# Refining a minibinder against an ESAT-6-like protein

The surface this binder covers is a long, largely hydrophobic stretch of two helices and the loop joining them, on an ESAT-6-like protein from Actinomycetes. The 85-residue minibinder lies against it mainly through its own helices 1 and 3.

Target sequence: MGVIEVNPAQVAKAAKAISVASRSIDAALEELTAHAGILRRSWSGEAQLAFDSAQSRFDGLMRERTALIVAISDALGELATQYSDADLAGQRVLGGS

Starting binder: MSSTEEEAFATVLGTYAPLIEFLGPENSGPEGARRARRRFRRMLRASRRRRRRARSRSSAELYETVIKVIRAALRLVDALAALLS

Backbone model:
Amino acid sequence: MGVIEVNPAQVAKAAKAISVASRSIDAALEELTAHAGILRRSWSGEAQLAFDSAQSRFDGLMRERTALIVAISDALGELATQYSDADLAGQRVLGGS
Amino acid sequence: MSSTEEEAFATVLGTYAPLIEFLGPENSGPEGARRARRRFRRMLRASRRRRRRARSRSSAELYETVIKVIRAALRLVDALAALLS
């Protein structure tokens, strides 16, 4: 199988899909946490700490991965714009008369 | 803590742990995505069984929410895998 060519549009589409999925996970986990929160009042202090630690670590990792993907998508979009501007500038110089 | 409360606590932590593991650096790449997809599919089947066997509305709602999380996790795996392919 040959090399698959990656373009900025495909990366932007993937970044959007990841953002949508991330919001869906956040919403579902908030709902799950609300159910656990009602029951959490009867949990031991150690169990509450374990839950809070897991939640904090997940939030951090999700933020990190989402931010990285968005940053990559933004960088590729900027690069594509720079190439387009360079093409227009070159076309003006070469074909302008 | 009652047996039902212990089950809810274990269910909540059991849902977070695979997500944390998947997002970790050791599960980056195509092999990590395949492992995560298999694990989340297994969890989905188990959670659907537990929802069907739930003896209370509260337990059924808990597993319904777990199912929502797992479905969202599978969408995330698919989106990340698209970037890795």
């Amino acid at each position: 199988m040959g090399v698959i060519e990656v373009n900025p549009a495909q990366v932007a589409k993937a970044a959007k899909a990841i953002s949508v999925a991330s919001r869906s996970i956040d919403a579902a986990l908030e709902e799950l946490t609300a159910h656990a929160g009602i029951l959490r009042r009867s949990w031991s202090g150690e169990a509450q700490l374990a839950f809070d630690s897991a939640q904090s670590r997940f939030d951090g990792l999700m933020r990190e991965r989402t931010a990285l993907i968005v940053a990559i998508s933004d960088a590729l979009g900027e690069l594509a714009t720079q190439y387009s501007d360079a093409d227009l500038a070159g076309q003006r110089v070469l074909g302008g008369s | 803590m009652s047996s039902t409360e212990e089950e809810a606590f274990a269910t909540v932590l059991g849902t977070y742990a695979p997500l944390i593991e998947f997002l970790g650096p050791e599960n980056s790449g195509p092999e990590g995505a395949r492992r995560a997809r298999r694990r989340f599919r297994r969890m989905l089947r188990a959670s659907r069984r537990r929802r069907r066997r739930a003896r209370s509305r509260s337990s059924a709602e808990l597993y319904e929410t777990v199912i929502k999380v797992i479905r969202a996790a599978l969408r995330l795996v698919d989106a990340l895998a698209a970037l890795l392919s």

All structures and binding changes here are computed predictions, not experimental observations. Each round mutates the baseline, the best binder so far, and is compared with it.

## The binder's two contact helices

Round 1 puts valine in place of Leu13, which rests on the target's Ala50, and asparagine in place of Arg75, which hydrogen-bonds to the target's Ser24. On this prediction, the pair would make binding about the same, so the baseline stays. Neither shorter side chain keeps a firm contact, suggesting that both original contacts are dispensable.

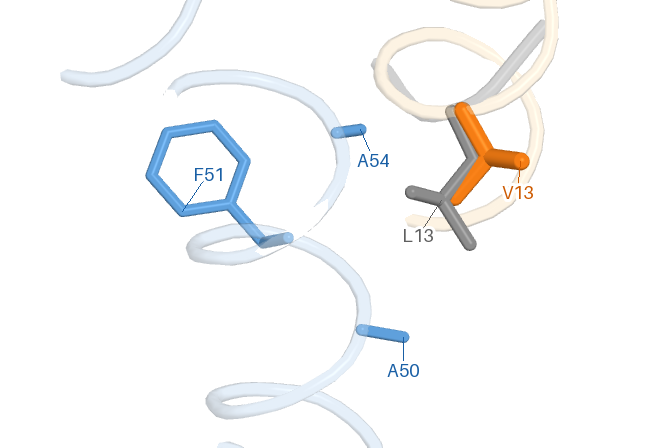
Valine in place of Leu13 near the target's Ala50, Phe51 and Ala54, with the old side chain gray, the new one orange and target residues blue. Each close-up shows one of several predicted models, with close polar atoms joined by dashes; some don't hold up in repeat predictions, and the text doesn't count them.

Round 2 tries histidine in place of Phe9, which packs against the target's Trp43 and Ala47, and glutamine in place of Gly24, whose backbone hydrogen-bonds to the target's Arg65. The pair is predicted to improve binding and becomes the baseline. His9 keeps the ring packing and adds a hydrogen bond to the Ala47 backbone, while Gln24 only grazes the target. That bond may help, but neither mutation is tested alone.

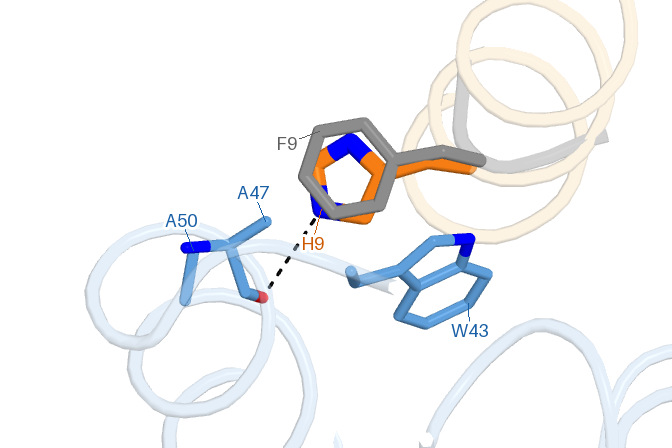
Histidine in place of Phe9, beside the target's Trp43, Ala47 and Ala50.

Round 3 has methionine in place of Leu19, which touches the target's Phe58, and lysine in place of Leu80, which touches the target's Ile18 and Arg65. In the model, this variant probably binds about as strongly, and it is not kept. Methionine, also hydrophobic, preserves the Phe58 contact. Lys80 brings a like charge near Arg65 without evident net cost.

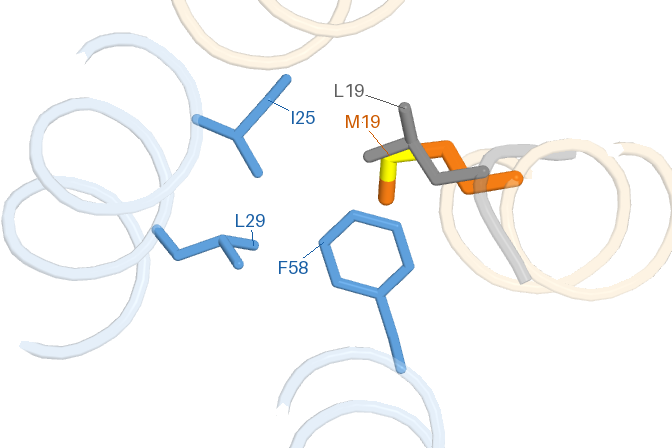
Methionine in place of Leu19, with the target's Ile25, Leu29 and Phe58.

Round 4 places asparagine in place of Leu19, again at the target's Phe58, and phenylalanine in place of Ala72, which sits against the target's Ser24 and Ile25. On this prediction, binding would be far weaker, and both are dropped. No reliable complex emerges. A polar amide against an aromatic ring, or a bulky ring in alanine's space, could be responsible.

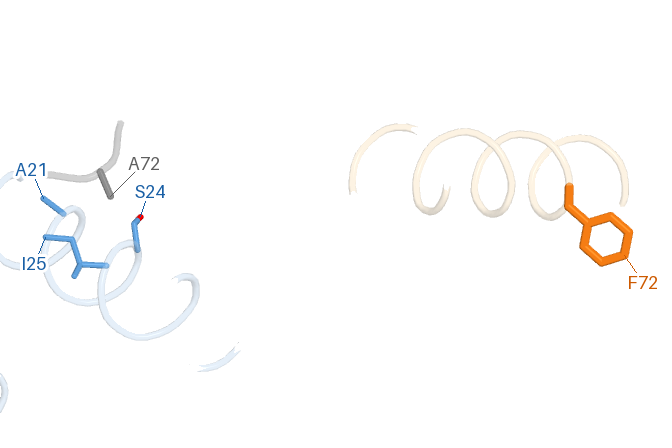
Phenylalanine in place of Ala72, overlaid on the earlier pose near the target's Ala21, Ser24 and Ile25.

## Helix 3 and its neighbour

Round 5 tests alanine in place of Val69, which packs against the target's Ala28 and Leu29. The mutation is predicted to improve binding greatly and is carried forward. The binder shifts, leaving Ala69 only brushing the target's Leu32 and His35. The binder's Tyr16 gains a hydrogen bond to the target's Gln55 and its Thr65 reaches the target's Ile38, while its Lys68 gives up a salt bridge with the target's Glu31. Removing the branched valine may let the helices settle into a better fit.

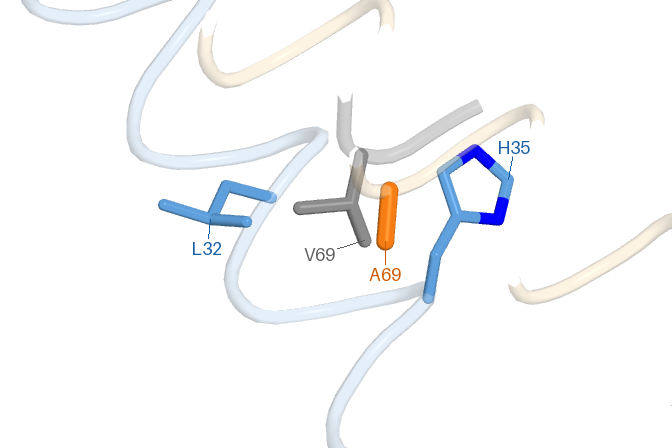
Alanine in place of Val69 by the target's Leu32 and His35, with the old binder overlaid on the new pose.

Round 6 combines tyrosine in place of Leu19, still on the target's Phe58, with arginine in place of Lys68, now on the target's His35. The variant probably binds far less strongly, by this calculation, and is discarded. Its placement is too uncertain to read contacts from. Tyrosine may crowd the site, though arginine could also contribute.

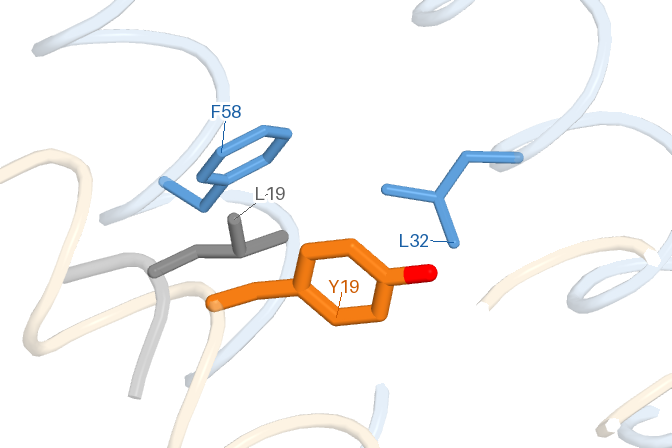
Tyrosine in place of Leu19, overlaid on the earlier pose near the target's Leu32 and Phe58.

Round 7 puts aspartate in place of Thr65, which nestles among the target's His35, Ile38 and Leu39. On this prediction, aspartate would make binding far weaker, so threonine stays. The model finds no convincing arrangement, plausibly because burying a charge against hydrophobic side chains is costly.

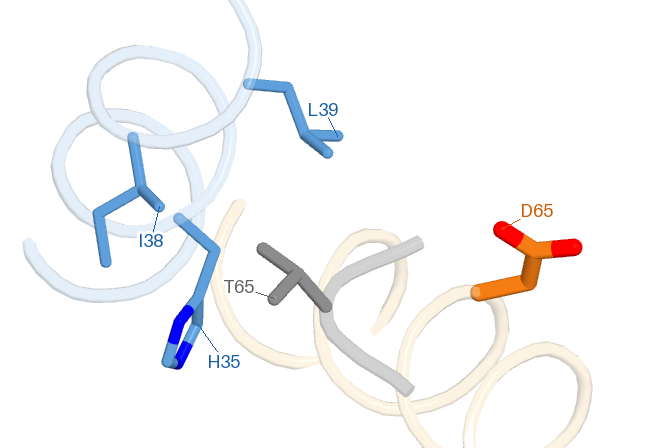
Aspartate in place of Thr65, overlaid on the earlier pose near the target's His35, Ile38 and Leu39.

## The first turns of helices 1 and 3

Round 8 tries tryptophan in place of Met1, which lies against the target's Trp43. The mutation is predicted to weaken binding sharply and is set aside. The new ring touches both Trp43 and the target's Ala47, while the binder's distant Ala79 leaves the target's Ser24. These contacts do not explain so large a drop.

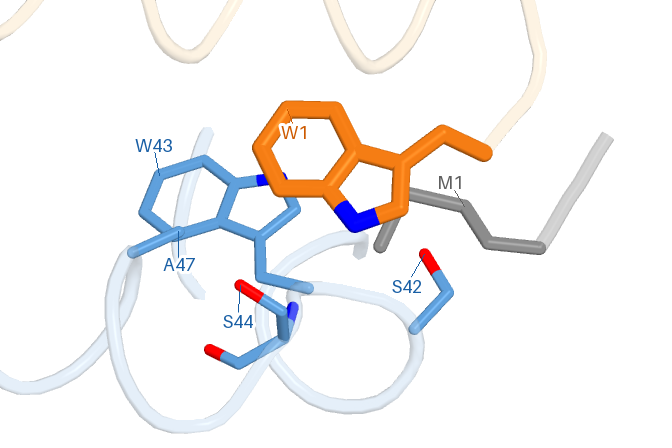
Tryptophan in place of Met1, beside the target's Ser42, Trp43, Ser44 and Ala47.

Round 9 has valine in place of Tyr16, which contacts the target's Leu32, Phe51, Ala54 and Phe58 and hydrogen-bonds to its Gln55. The modelled valine variant probably binds far less strongly and is not adopted. Val16 reaches only the target's Leu29 and Ala54, and seems too small to span both target helices as the ring does.

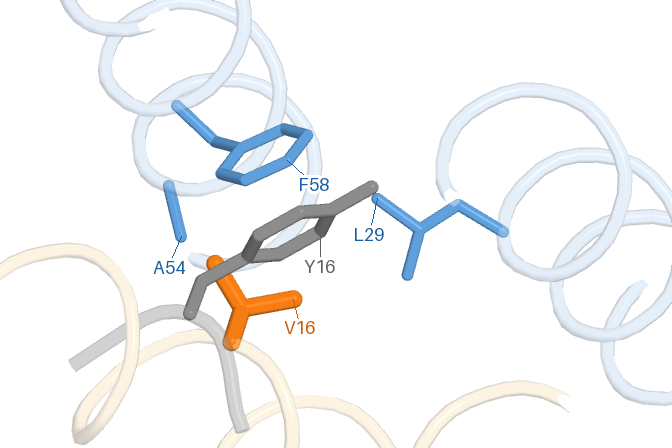
Valine in place of Tyr16 near the target's Leu29, Ala54 and Phe58, with the old binder overlaid on the new pose.

Round 10 tests threonine in place of Leu62, which packs against the target's Leu39. On this prediction, threonine would make binding stronger, and it joins the baseline. Thr62 hardly meets Leu39, and some packing elsewhere disappears, so the contacts leave the gain unexplained.

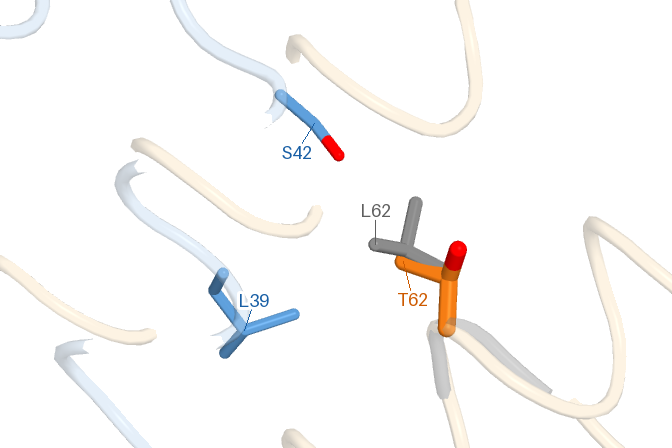
Threonine in place of Leu62, near the target's Leu39 and Ser42.

Round 11 puts proline in place of Val66, another neighbour of the target's Leu39. Proline is predicted to weaken binding greatly, so valine remains. Pro66 makes no lasting contact, and the binder's His9 loses its hydrogen bond. Lacking a backbone amide hydrogen, proline may distort helix 3 and disturb helix 1 in turn.

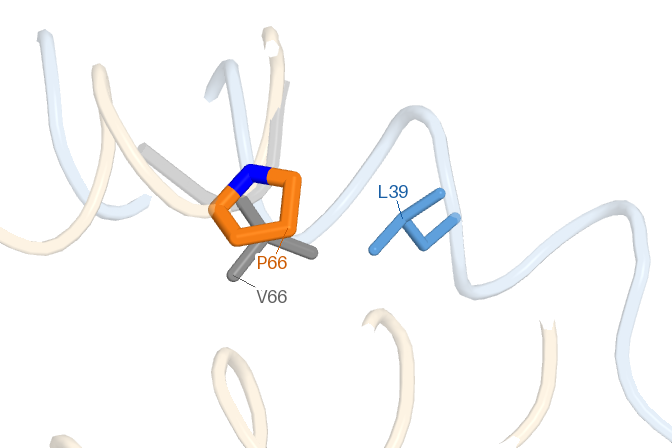
Proline in place of Val66, near the target's Leu39.

## The face of helix 1

Round 12 pairs leucine in place of Ile20 with lysine in place of Leu23. Both original residues pack against the target's Phe58 and Leu61, with Ile20 also touching its Arg57, and Leu23 its Met62 and Arg65. The variant probably binds far less strongly, the model suggests, and is dropped. No dependable structure results. A positive charge on a hydrophobic patch flanked by arginines is the likelier cause, though untested alone.

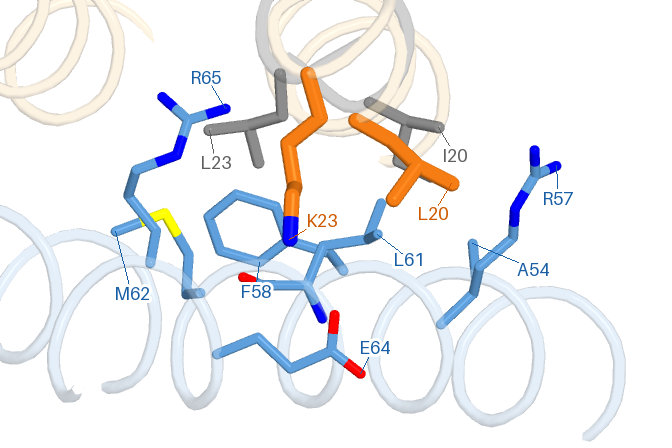
Leucine in place of Ile20 and lysine in place of Leu23, overlaid on the earlier pose near the target's Arg57, Phe58, Leu61, Met62 and Arg65.

Round 13 tries phenylalanine in place of Tyr16, which packs among the target's Leu32, Phe51 and Phe58 and hydrogen-bonds to its Gln55. On this prediction, binding would be far weaker, so tyrosine stays. Phe16 retains much of the packing but loses Leu32 and the hydrogen bond. The hydroxyl may help seat the ring between the helices.

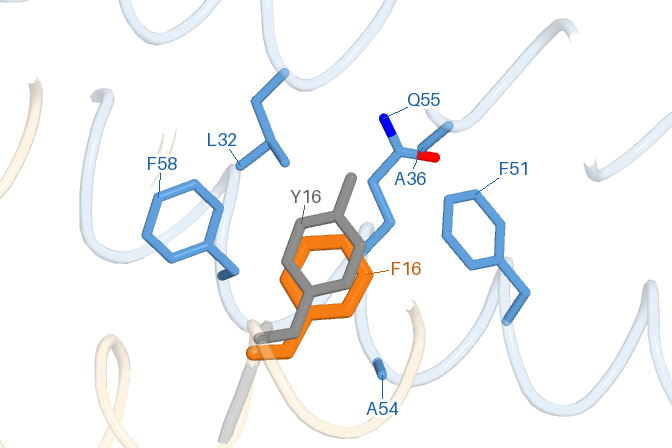
Phenylalanine in place of Tyr16, among the target's Leu32, Phe51, Gln55 and Phe58.

Round 14 has valine in place of His9, which contacts the target's Trp43 and Ala47, and histidine in place of Lys68, on the target's His35. The pair is predicted to weaken binding greatly and is not kept. His68 still meets His35, but Val9 loses Ala47 and its hydrogen bond, and the binder's Met1 leaves Trp43. A looser hold on the target's loop may be involved, though either mutation could be responsible.

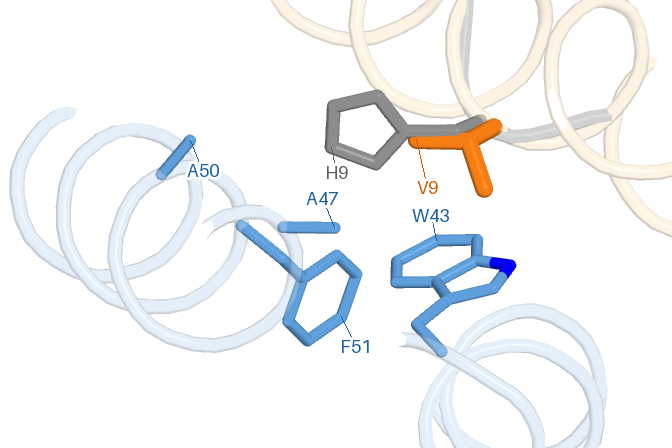
Valine in place of His9, near the target's Trp43, Ala47, Ala50 and Phe51.

Round 15 combines lysine in place of Tyr16, with its ring packing and bond to the target's Gln55, and serine in place of Ala72, now against the target's Glu31 and Leu32. The computed variant probably binds far less strongly and is discarded. Ser72 keeps alanine's contacts. Lys16 still bonds to Gln55 but loses the target's Leu32 and Phe51, suggesting that the bond cannot substitute for the ring.

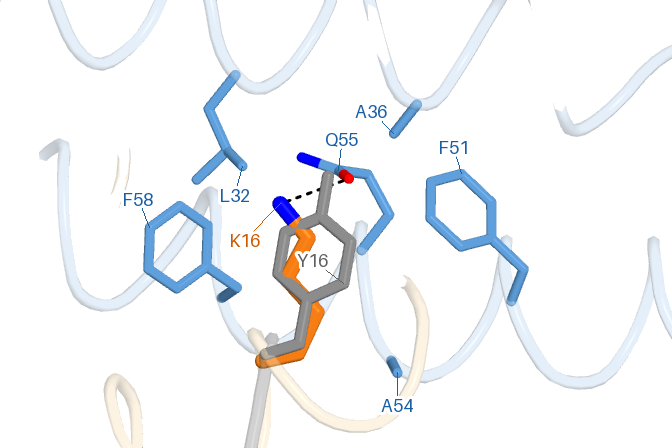
Lysine in place of Tyr16, among the target's Leu32, Phe51, Gln55 and Phe58.

## Around the edges of the interface

Round 16 puts aspartate in place of Glu5, which touches the target's Ser42, and valine in place of Pro18, which has no consistent target contact. On this prediction, the pair would make binding stronger, and both enter the baseline. Asp5 forms a backbone hydrogen bond with the target's Trp43, while Val18 stays clear of the target. A closer fit at the loop or a more regular helix without proline could explain the gain.

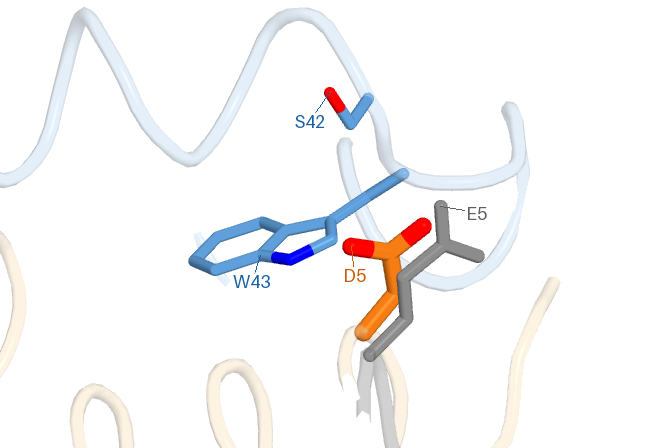
Aspartate in place of Glu5, beside the target's Ser42 and Trp43.

Round 17 tests valine in place of His9, at the target's Trp43 and Ala47, with leucine in place of Ala69, which skims the target's Leu32 and His35. The pair is predicted to have little effect on binding, so the baseline stands. Val9 packs on both its neighbours, and Leu69 on Leu32, His35 and the target's Ala36. The binder's His9 and Tyr16 hydrogen bonds are gone, perhaps offset by this packing. Neither bond seems indispensable, and position 69 need not be small in this pose.

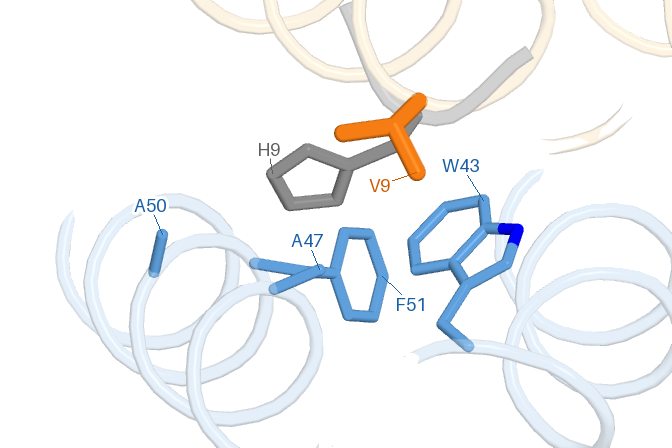
Valine in place of His9, with the target's Trp43, Ala47, Ala50 and Phe51.

Round 18 tries valine in place of Thr62, which grazes the target's Leu39, and glutamate in place of Thr65, against the target's His35, Ile38 and Leu39. The variant probably binds far less strongly, according to the model, and is dropped. Val62 meets the target's Glu31 and His35, while Glu65 has no stable contact. This echoes the aspartate result and points to the charge, although valine may contribute.

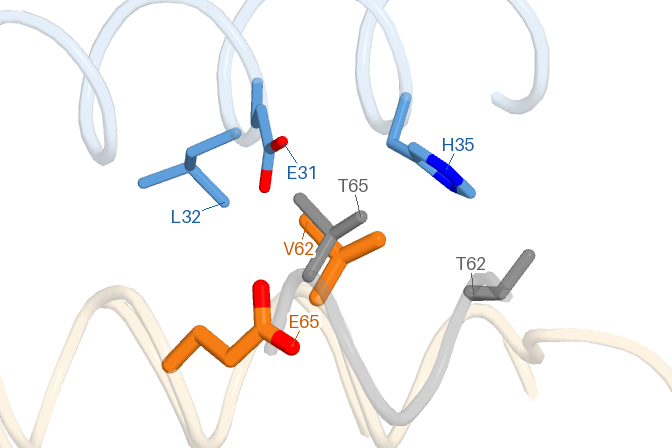
Valine in place of Thr62 and glutamate in place of Thr65 near the target's Glu31, Leu32 and His35, with the old binder overlaid on the new pose.

Round 19 has valine in place of Leu13, on the target's Ala50 and Phe51, and phenylalanine in place of Leu83, on the target's Ile18, Ala21 and Ile69. On this prediction, binding would be about the same, and neither is adopted. Val13 keeps Phe51, and Phe83 keeps both isoleucines, so these sites appear tolerant of other hydrophobic shapes.

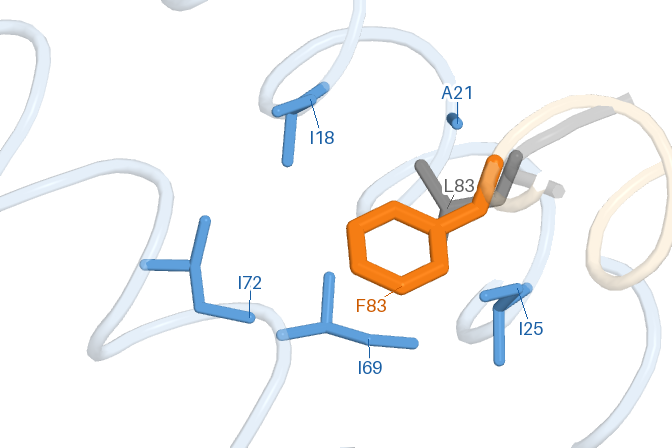
Phenylalanine in place of Leu83, near the target's Ile18, Ala21, Ile25, Ile69 and Ile72.

## What the target asks of a binder

The best design is the round 16 baseline, carrying Asp5, His9, Val18, Gln24, Thr62 and Ala69. It is predicted to bind far more strongly than the start, with a confidently modelled interface.

Final binder: MSSTDEEAHATVLGTYAVLIEFLQPENSGPEGARRARRRFRRMLRASRRRRRRARSRSSAETYETVIKAIRAALRLVDALAALLS

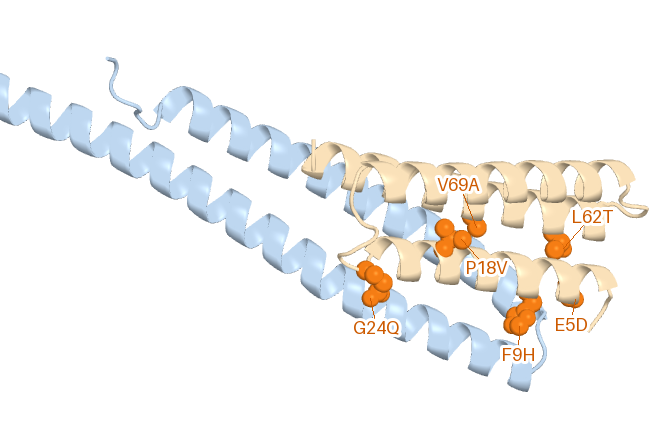
The final complex, with the target pale blue, the binder pale orange and side chains that differ from the start as orange spheres.

On binder helix 1, the predictions favor tyrosine at 16, spanning the target's Leu32, Phe51, Gln55 and Phe58, and aliphatic side chains at 19, 20 and 23 around the target's Phe58. At the target's Trp43 loop, they favor the binder's Met1, Asp5 and His9, though the last two arrive only in pairs of mutations and His9 is replaceable in one setting.

On binder helix 3, they favor threonine at 62 and 65 and valine at 66, near the target's Leu39, and alanine over valine at 69. Alanine at 72 and leucine at 76 continue the packing, while positions 13 and 83 appear to accept other hydrophobic residues.

The predictions argue against acidic residues at binder position 65, proline at 66, tryptophan at 1 and every tested replacement for Tyr16. Less certainly, they discourage lysine at 23, asparagine or tyrosine at 19, and a bulky ring at 72.